# Design review: an antibody Fv against toxin RelG

An aspartate on a helix stands out among the lysines and hydrophobic side chains on this face of toxin RelG, from Cyanobacteriota. Every complex described here is modeled and every binding outcome is a prediction, with nothing measured.

Target sequence, possibly one domain of the protein: MDYSIKISKSVQKQIDNLPNPIKSRILEKIKDLSIEPRPSGVVELKNSDYEYRLPVGDYRVRYEIDDPKQAILILQCKHRKDVYR

Starting Fv: VH: QVQLVQSGAEVKKPGSSVKVSCKASGGSFIVYGYSWVRQAPGQGLEWMGGIYLLLGTLNYAQKFQGRVTITADESTSTAYMELSSLRSEDTAVYYCARHNLYFDSGKDHNNYGMEIWGQGTTVTVSS VL: QSALTQPASVSASPGQSITISCTGTSSDIGGYNGVSWYQQHPGKAPKLLIFDVKKRASGVSHRFSGSKSGNTASLTISGLQAEDEADYYCASYLDDVRFVFGTGTKVTVL

Co-folded model of the target and the binder:
Amino acid sequence: MDYSIKISKSVQKQIDNLPNPIKSRILEKIKDLSIEPRPSGVVELKNSDYEYRLPVGDYRVRYEIDDPKQAILILQCKHRKDVYR
Amino acid sequence: QVQLVQSGAEVKKPGSSVKVSCKASGGSFIVYGYSWVRQAPGQGLEWMGGIYLLLGTLNYAQKFQGRVTITADESTSTAYMELSSLRSEDTAVYYCARHNLYFDSGKDHNNYGMEIWGQGTTVTVSS
Amino acid sequence: QSALTQPASVSASPGQSITISCTGTSSDIGGYNGVSWYQQHPGKAPKLLIFDVKKRASGVSHRFSGSKSGNTASLTISGLQAEDEADYYCASYLDDVRFVFGTGTKVTVL
Repeated sequence: MDYSIKISKSVQKQIDNLPNPIKSRILEKIKDLSIEPRPSGVVELKNSDYEYRLPVGDYRVRYEIDDPKQAILILQCKHRKDVYR
Repeated sequence: QVQLVQSGAEVKKPGSSVKVSCKASGGSFIVYGYSWVRQAPGQGLEWMGGIYLLLGTLNYAQKFQGRVTITADESTSTAYMELSSLRSEDTAVYYCARHNLYFDSGKDHNNYGMEIWGQGTTVTVSS
Repeated sequence: QSALTQPASVSASPGQSITISCTGTSSDIGGYNGVSWYQQHPGKAPKLLIFDVKKRASGVSHRFSGSKSGNTASLTISGLQAEDEADYYCASYLDDVRFVFGTGTKVTVL
């Protein structure tokens, strides 16, 4: 059963600014979330049952899972050193 | 600067097929949706189908189901539309258009406008 | 999926305001907030004016405004100018990269 994926306007811009090798890897991993919303290696964020962080090389993709609606909301895509700002 | 550049005009015989290309330059190809829209002479705009590469979503208007095939090549940032079993009624200008498909910070908000259009490709099906 | 219904033509004098209706059903206009409006001059590709019912696209004059009530969306052009003479189309997003266009309205500036 496939989850729908929605990307915020800010993430669309963040992805547009990435160099192609890492951009392609990030987009592939985001696509995979539609089939497996909680792949191995994701980090569940401490104060949420709904938010996850997916590492892709030096980048982190923060997303939210809404299981009742079977939807994934991609909220942020940043270099790991920028994530805590 | 984002541009959609389509392949050139075509003259086709009834019963044949046509494949129109739409090359995107500027921006990320796969995070947007791409639609094909046609306009017969003196007629209105008609949505034929669309693709959203990030999710692999592909849909056709019912009128064209079975005759239209929409594909894309990520490596060349090019979308394609192929229409088979051509008839004279398929004589039209064929456009590709890019949609800004995203949500705002609120749930279930999406931008659905076809903001960037190709120049159009004239397909003439001779009688 | 049936085309959305628009008036075939609307005319007015320069400086007047016009409103173009776009009527669908609860399955399109009434069920989604993805209404968009396009302007098309002869021989040209369509140009996006309005998206998400009432948001103006970049560079579009504030003379263009959009609204929706029930199953009917509307485009209003205030301060009509000669260059506004064109064909106008509404479209409704239906989810999953699906759209339906309206029948089109020719605007004539008298």

Numbering is sequential along each chain, not an antibody scheme. The aspartate is target D16, and heavy-chain CDR-H1 lies against its helix. CDR-H2 covers a hydrophobic patch around target I5, I7 and L27, while CDR-H3 meets the strand carrying target K6 and I7. Each trial is compared with the parent sequence, the best design up to that point.

## 1. Heavy-chain Y32R

Y32R, in CDR-H1, ranks worse than the parent sequence. The tyrosine rests against target Q12 and hydrogen-bonds to target D16. Arginine could in principle pair with that aspartate, but the variant has no reliable modeled placement, so charge complementarity alone appears insufficient here.

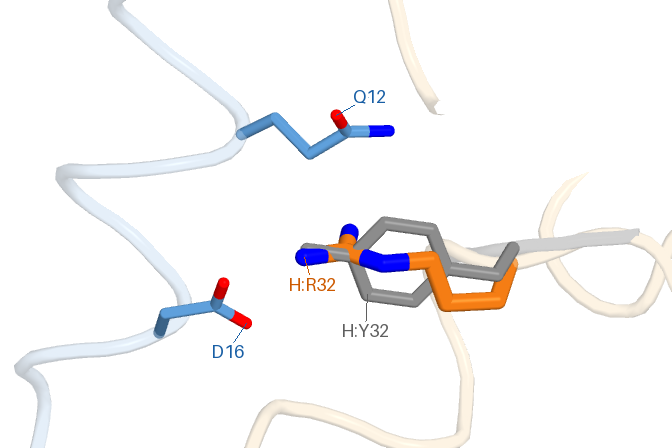
Heavy-chain Y32R is overlaid on the parent's pose near target Q12 and D16, with the old side chain gray, the new one orange and target residues blue. The close-ups each come from a single predicted structure, whose polar contacts are dashed; the text follows the consensus of the predictions, so the two can differ.

## 2. Heavy-chain Y102Q

Predicted affinity is lower with Y102Q in CDR-H3. The tyrosine lies against target K9 and Q12, whose long side chains suit a flat ring. Glutamine offers less surface and more flexibility, which may be why its complex is poorly defined.

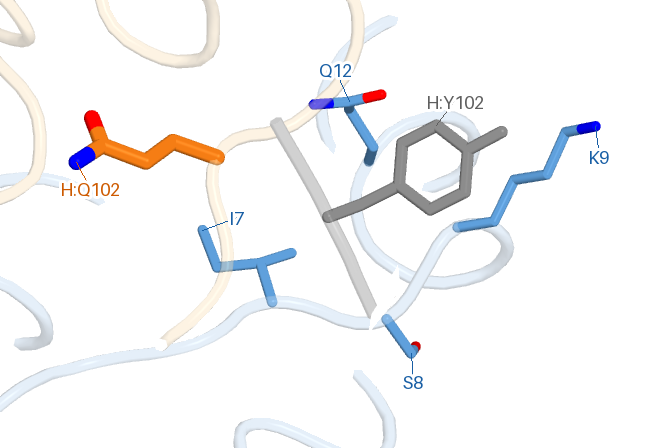
Heavy-chain Y102Q is overlaid on the parent's pose beside target I7, S8, K9 and Q12.

## 3. Heavy-chain L54P/Y102V

The pair L54P/Y102V comes out behind in the prediction. L54, in CDR-H2, touches target I7, L27 and K31; proline shortens that reach and constrains the backbone. Valine removes the ring beside target K9 and Q12. The binding geometry becomes uncertain, and either substitution could be responsible.

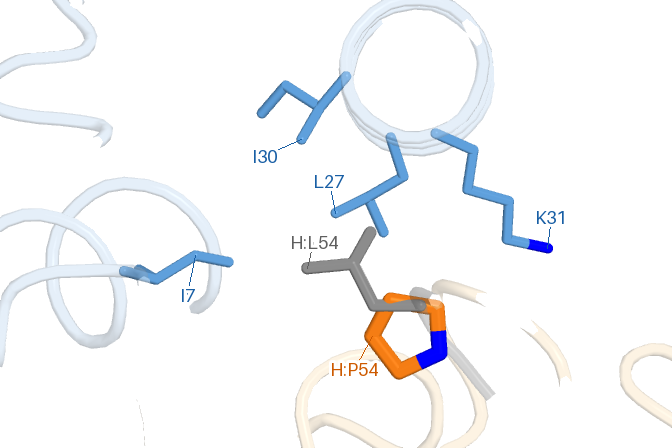
Heavy-chain L54P is superimposed on the parent's pose near target I7, L27, I30 and K31.

## 4. Light-chain D96E

D96E, in CDR-L3, gives a predicted loss. The aspartate makes no lasting contact with the target, and glutamate keeps its charge while adding a methylene. The variant nevertheless cannot be placed with confidence, a result the contacts do not explain.

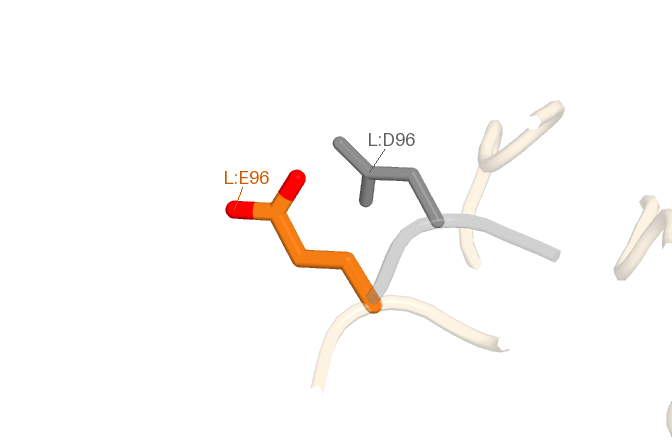
Light-chain D96E is shown with no target residue near enough to draw.

## 5. Heavy-chain Y102S

Y102S is expected to hurt binding. Serine retains a hydroxyl but is too short to replace the ring against target K9 and Q12, and no dependable pose emerges. As with glutamine, polarity seems a poor replacement for contact surface.

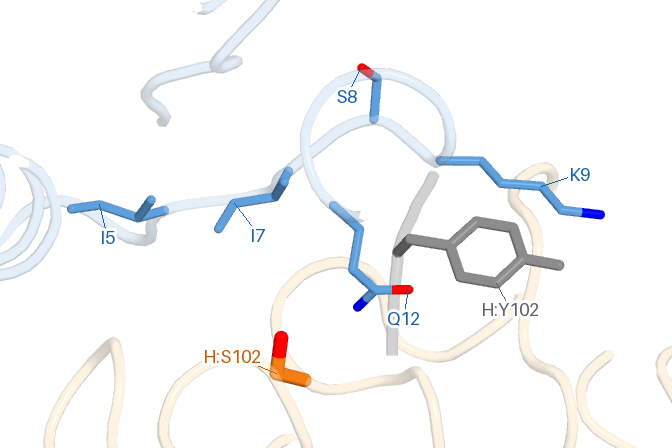
Heavy-chain Y102S is overlaid on the parent's pose with target I5, I7, S8, K9 and Q12.

## 6. Heavy-chain V31I/Y32R

Together, V31I/Y32R give a predicted gain and enter the parent sequence. I31 keeps valine's contact with target Q12 and I15 and extends to target I7, though the backbone hydrogen bond to Q12 drops out. R32 stays against target Q12 and forms a salt bridge with target D16. Elsewhere, heavy-chain L55 meets target S4 and heavy-chain K107 pairs with target E64.

Since Y32R alone ranks worse, the larger hydrophobe may seat the loop so that arginine can use its charge. V31I is not tested alone, so its independent effect is unknown.

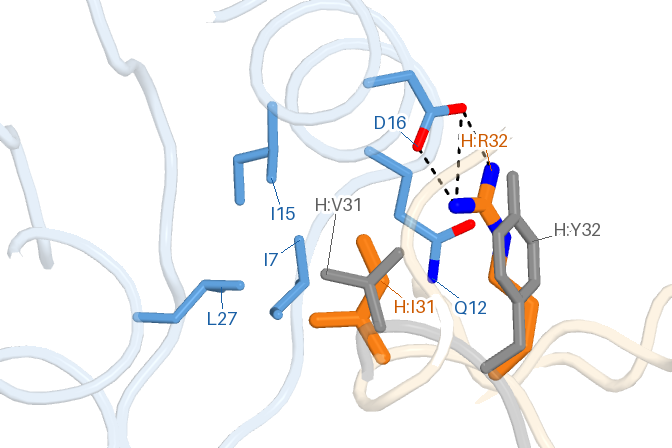
Heavy-chain V31I/Y32R is shown with target I7, Q12, I15, D16 and L27.

## 7. Heavy-chain Y102K

Y102K brings a large predicted loss. It removes the ring from target K9 and Q12 and leaves the pose unresolved. A positive charge beside K9 could add repulsion to the lost packing.

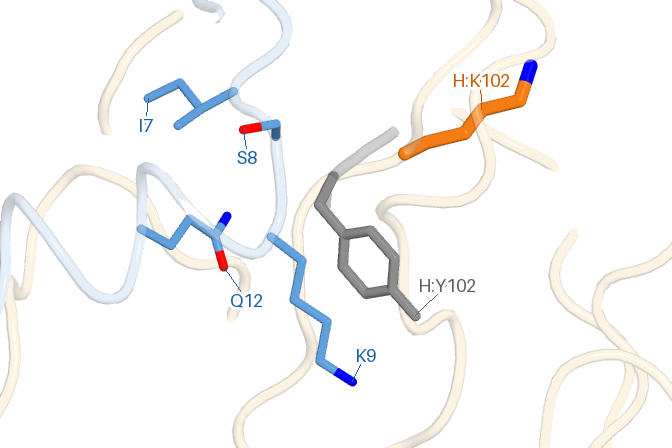
Heavy-chain Y102K is superimposed on the parent's pose beside target I7, S8, K9 and Q12.

## 8. Heavy-chain F103L

With F103L in CDR-H3, predicted affinity is lower. Phenylalanine spans target K6, I7, S8, L73, I74 and L75, whereas leucine reaches only K6 and L73. Heavy-chain K107 also loses target E64 and L73, although heavy-chain Y52 gains a hydrogen bond to the target I5 backbone. Covering these strands seems to take the breadth of a ring as well as hydrophobicity.

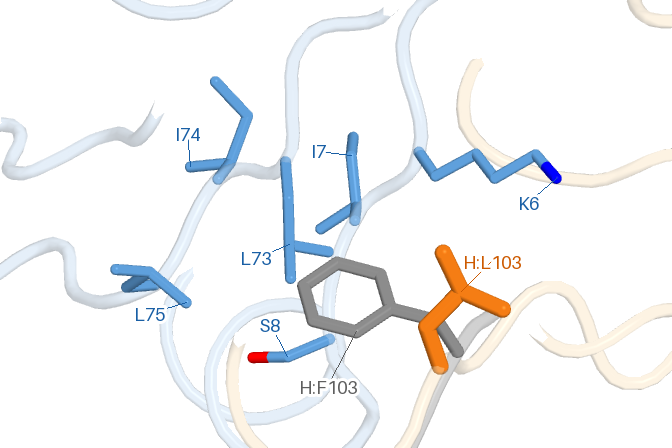
Heavy-chain F103L is shown against target K6, I7, S8, L73, I74 and L75.

## 9. Heavy-chain S28I/L54I

S28I/L54I ranks far worse. S28, in CDR-H1, hydrogen-bonds to target D16 through both backbone and side chain, and isoleucine has no hydroxyl to offer. L54I moves the branch point of a side chain that now lies against target I5 and K31. With both changed and no trustworthy pose, the cost cannot be divided between them.

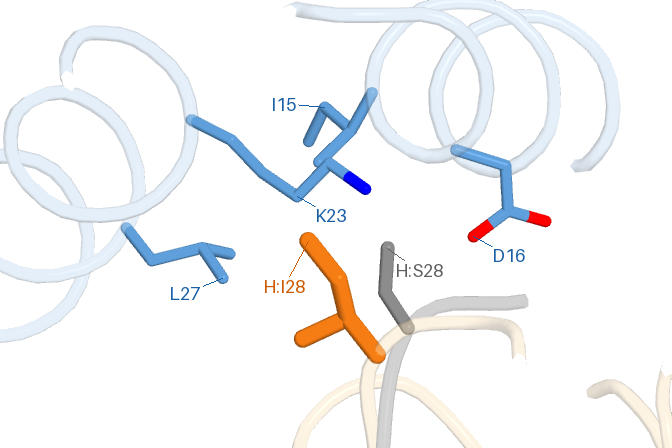
Heavy-chain S28I is shown near target I15, D16, K23 and L27.

## 10. Heavy-chain L54H/Y102E

The prediction puts L54H/Y102E far behind. Histidine brings a polar ring to leucine's place by target I5 and K31. Glutamate might attract target K9, but gives up the aromatic surface against K9 and Q12. The complex is ill-defined, and any charge benefit fails to rescue the pair.

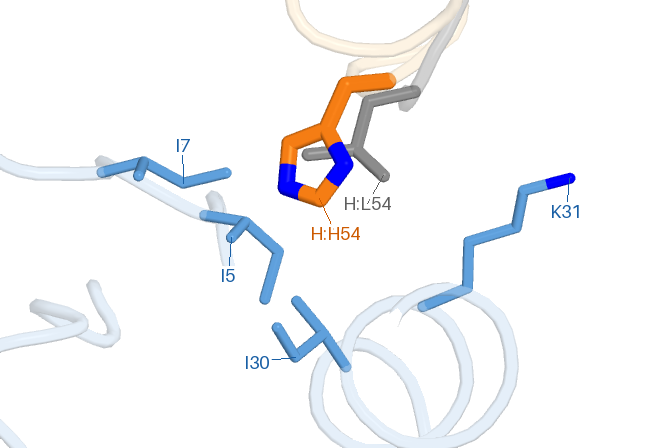
Heavy-chain L54H is overlaid on the parent's pose near target I5, I7, I30 and K31.

## 11. Heavy-chain Y102H

Y102H ranks worse. Histidine does hold a defined pose, touching target S8 and K9 and hydrogen-bonding to the K9 backbone, but it leaves target Q12. Heavy-chain R32 and Y52 gain hydrogen bonds to target Q12 and the I5 backbone, respectively, while heavy-chain F103 loses target L75 and K107 loses target L73. The added polar contacts apparently do not repay the reduced packing.

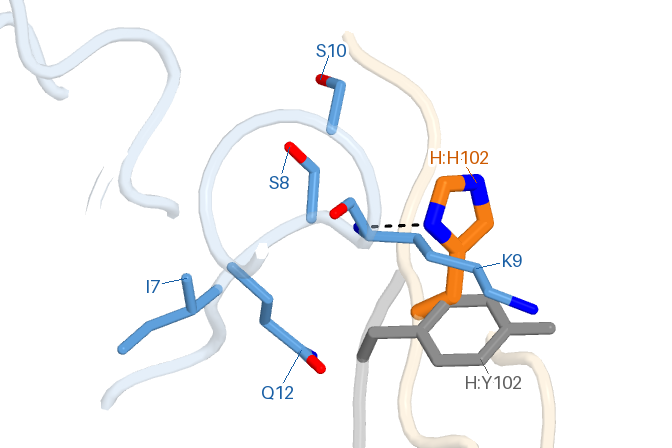
Heavy-chain Y102H is shown with target I7, S8, K9, S10 and Q12.

## 12. Heavy-chain R32Y/H109G

Combining R32Y/H109G produces a predicted loss. The restored tyrosine touches and hydrogen-bonds to target D16, but arginine's salt bridge and its contact with target Q12 disappear. In CDR-H3, glycine gives up histidine's contact with target K6, and nearby K107 lets go of target E64 and L73. Glycine may loosen that loop, so this trial does not isolate the value of R32.

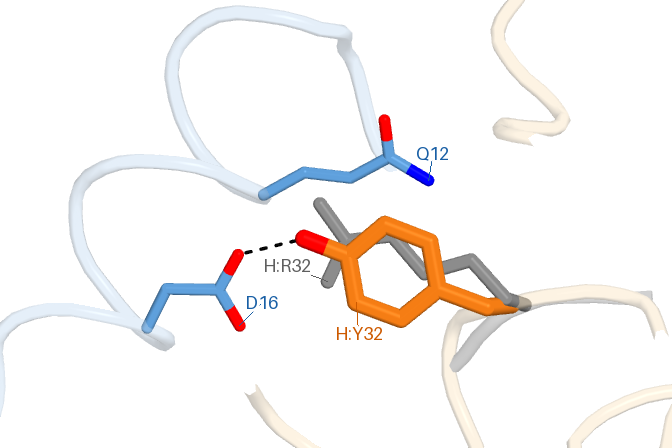
Heavy-chain R32Y is shown beside target Q12 and D16.

## 13. Heavy-chain S28T

Predicted affinity is higher with S28T, which joins the parent sequence. Threonine preserves serine's backbone and side-chain hydrogen bonds to target D16, adds one to target K23, and touches target I15. Its hydroxyl and methyl plausibly suit a spot where charged and hydrophobic residues meet. The isoleucine in trial 9 is also beta-branched but lacks that hydroxyl.

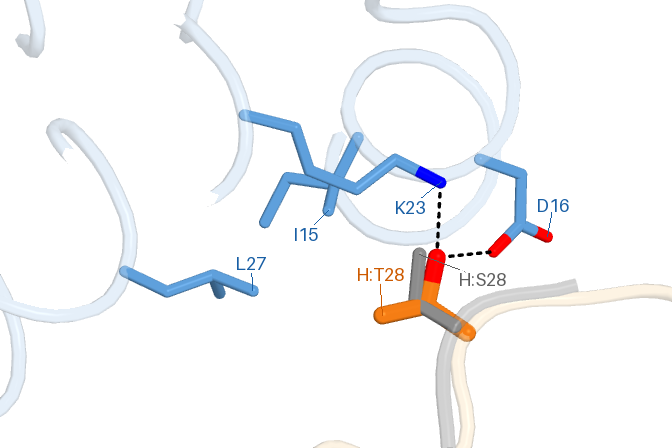
Heavy-chain S28T is shown with target I15, D16, K23 and L27.

## 14. Heavy-chain L55I

L55I, in CDR-H2, comes out ahead in the prediction and is carried forward. Both isomers lie against target S4 and I5, so the contacts do not account for the difference. The more constrained isoleucine may simply fit this strand better.

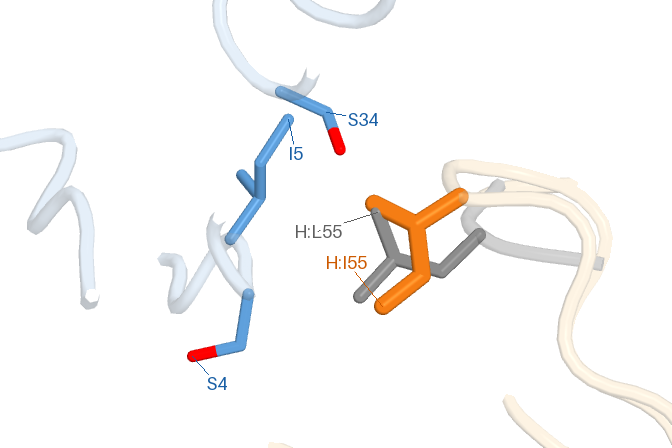
Heavy-chain L55I is shown near target S4, I5 and S34.

## 15. Heavy-chain I55L/Y102F

I55L/Y102F is expected to hurt affinity. Leucine still meets target S4 and I5, and phenylalanine keeps target K9 and Q12 while adding S8. Heavy-chain K107 gains contact with target E64, and heavy-chain L54 loses a contact with target I7. Undoing trial 14 could explain the loss by itself, so the importance of the tyrosine hydroxyl remains open.

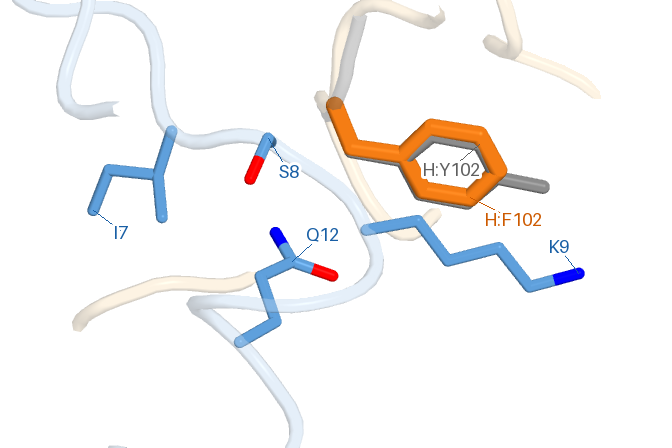
Heavy-chain Y102F is shown beside target I7, S8, K9 and Q12.

## 16. Heavy-chain L53P / light-chain D96E

Heavy-chain L53P with light-chain D96E ranks better, and both pass into the parent sequence. Neither position holds a stable target contact before or after. Heavy-chain Y52 gains a hydrogen bond to the target I5 backbone, while heavy-chain L54 loses target I7. Proline may shape CDR-H2 favorably. D96E alone ranks worse in trial 4, but on a different background, so neither substitution can take sole credit.

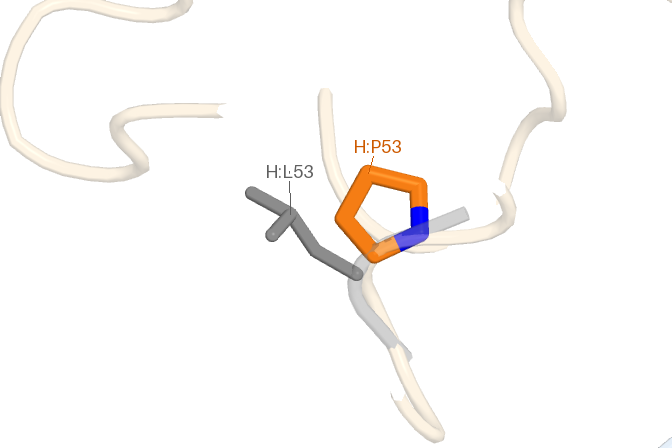
Heavy-chain L53P is shown with no target residue within drawing range.

## 17. Heavy-chain L54D

A large predicted loss follows L54D. Leucine rests on target I5, whereas the aspartate variant has no well-defined pose. Target K31 is nearby, but the cost of putting a carboxylate against a hydrophobic patch probably outweighs any attraction to it.

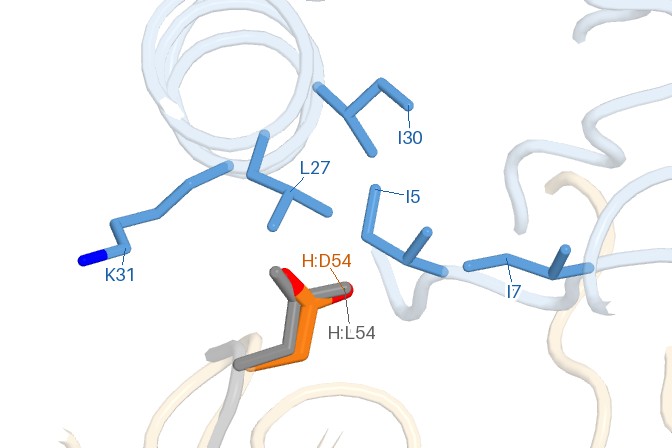
Heavy-chain L54D is overlaid on the parent's pose among target I5, I7, L27, I30 and K31.

## What the predictions favor for RelG

The best design comes from trial 16 and carries heavy-chain S28T/V31I/Y32R/L53P/L55I and light-chain D96E. It ranks far better than the start, and its interface is modeled with confidence.

Final Fv: VH: QVQLVQSGAEVKKPGSSVKVSCKASGGTFIIRGYSWVRQAPGQGLEWMGGIYPLIGTLNYAQKFQGRVTITADESTSTAYMELSSLRSEDTAVYYCARHNLYFDSGKDHNNYGMEIWGQGTTVTVSS VL: QSALTQPASVSASPGQSITISCTGTSSDIGGYNGVSWYQQHPGKAPKLLIFDVKKRASGVSHRFSGSKSGNTASLTISGLQAEDEADYYCASYLDEVRFVFGTGTKVTVL

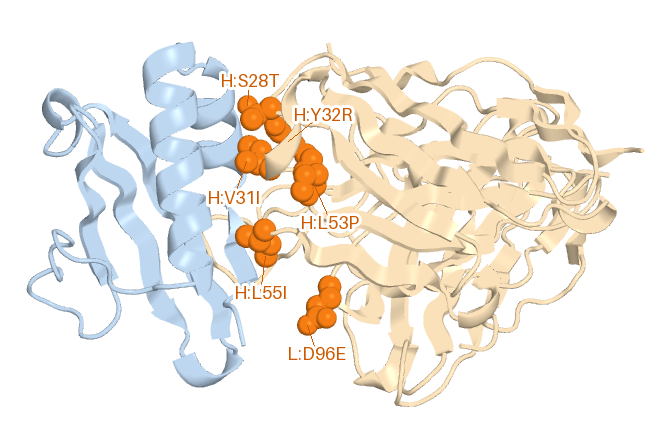
The final complex shows the target in pale blue, the binder in pale orange and the side chains that differ from the start as orange spheres.

The heavy chain carries the predicted interface. Around target D16, the predictions favor a small hydroxyl-bearing side chain at heavy-chain 28, preferably threonine, and I31 together with R32. That pair combines hydrophobic contact at target I7 and I15 with a salt bridge to D16. Heavy-chain I30 covers target L27, though no trial varies it.

Along target S4 and I5, they favor aliphatic side chains, leucine at heavy-chain 54 and isoleucine at 55, with Y52 hydrogen-bonding to the target backbone. Heavy-chain P53 and light-chain E96 are supported only as a pair. In CDR-H3, they favor large aromatics: Y102 against target S8, K9 and Q12, and F103 across the strands bearing target I7, L73 and L75.

The changes to avoid, by these predictions, are shrinking either ring, putting lysine at heavy-chain 102 or aspartate at 54, and introducing R32 without I31. A nearby opposite charge is not reason enough to give up a well-packed side chain.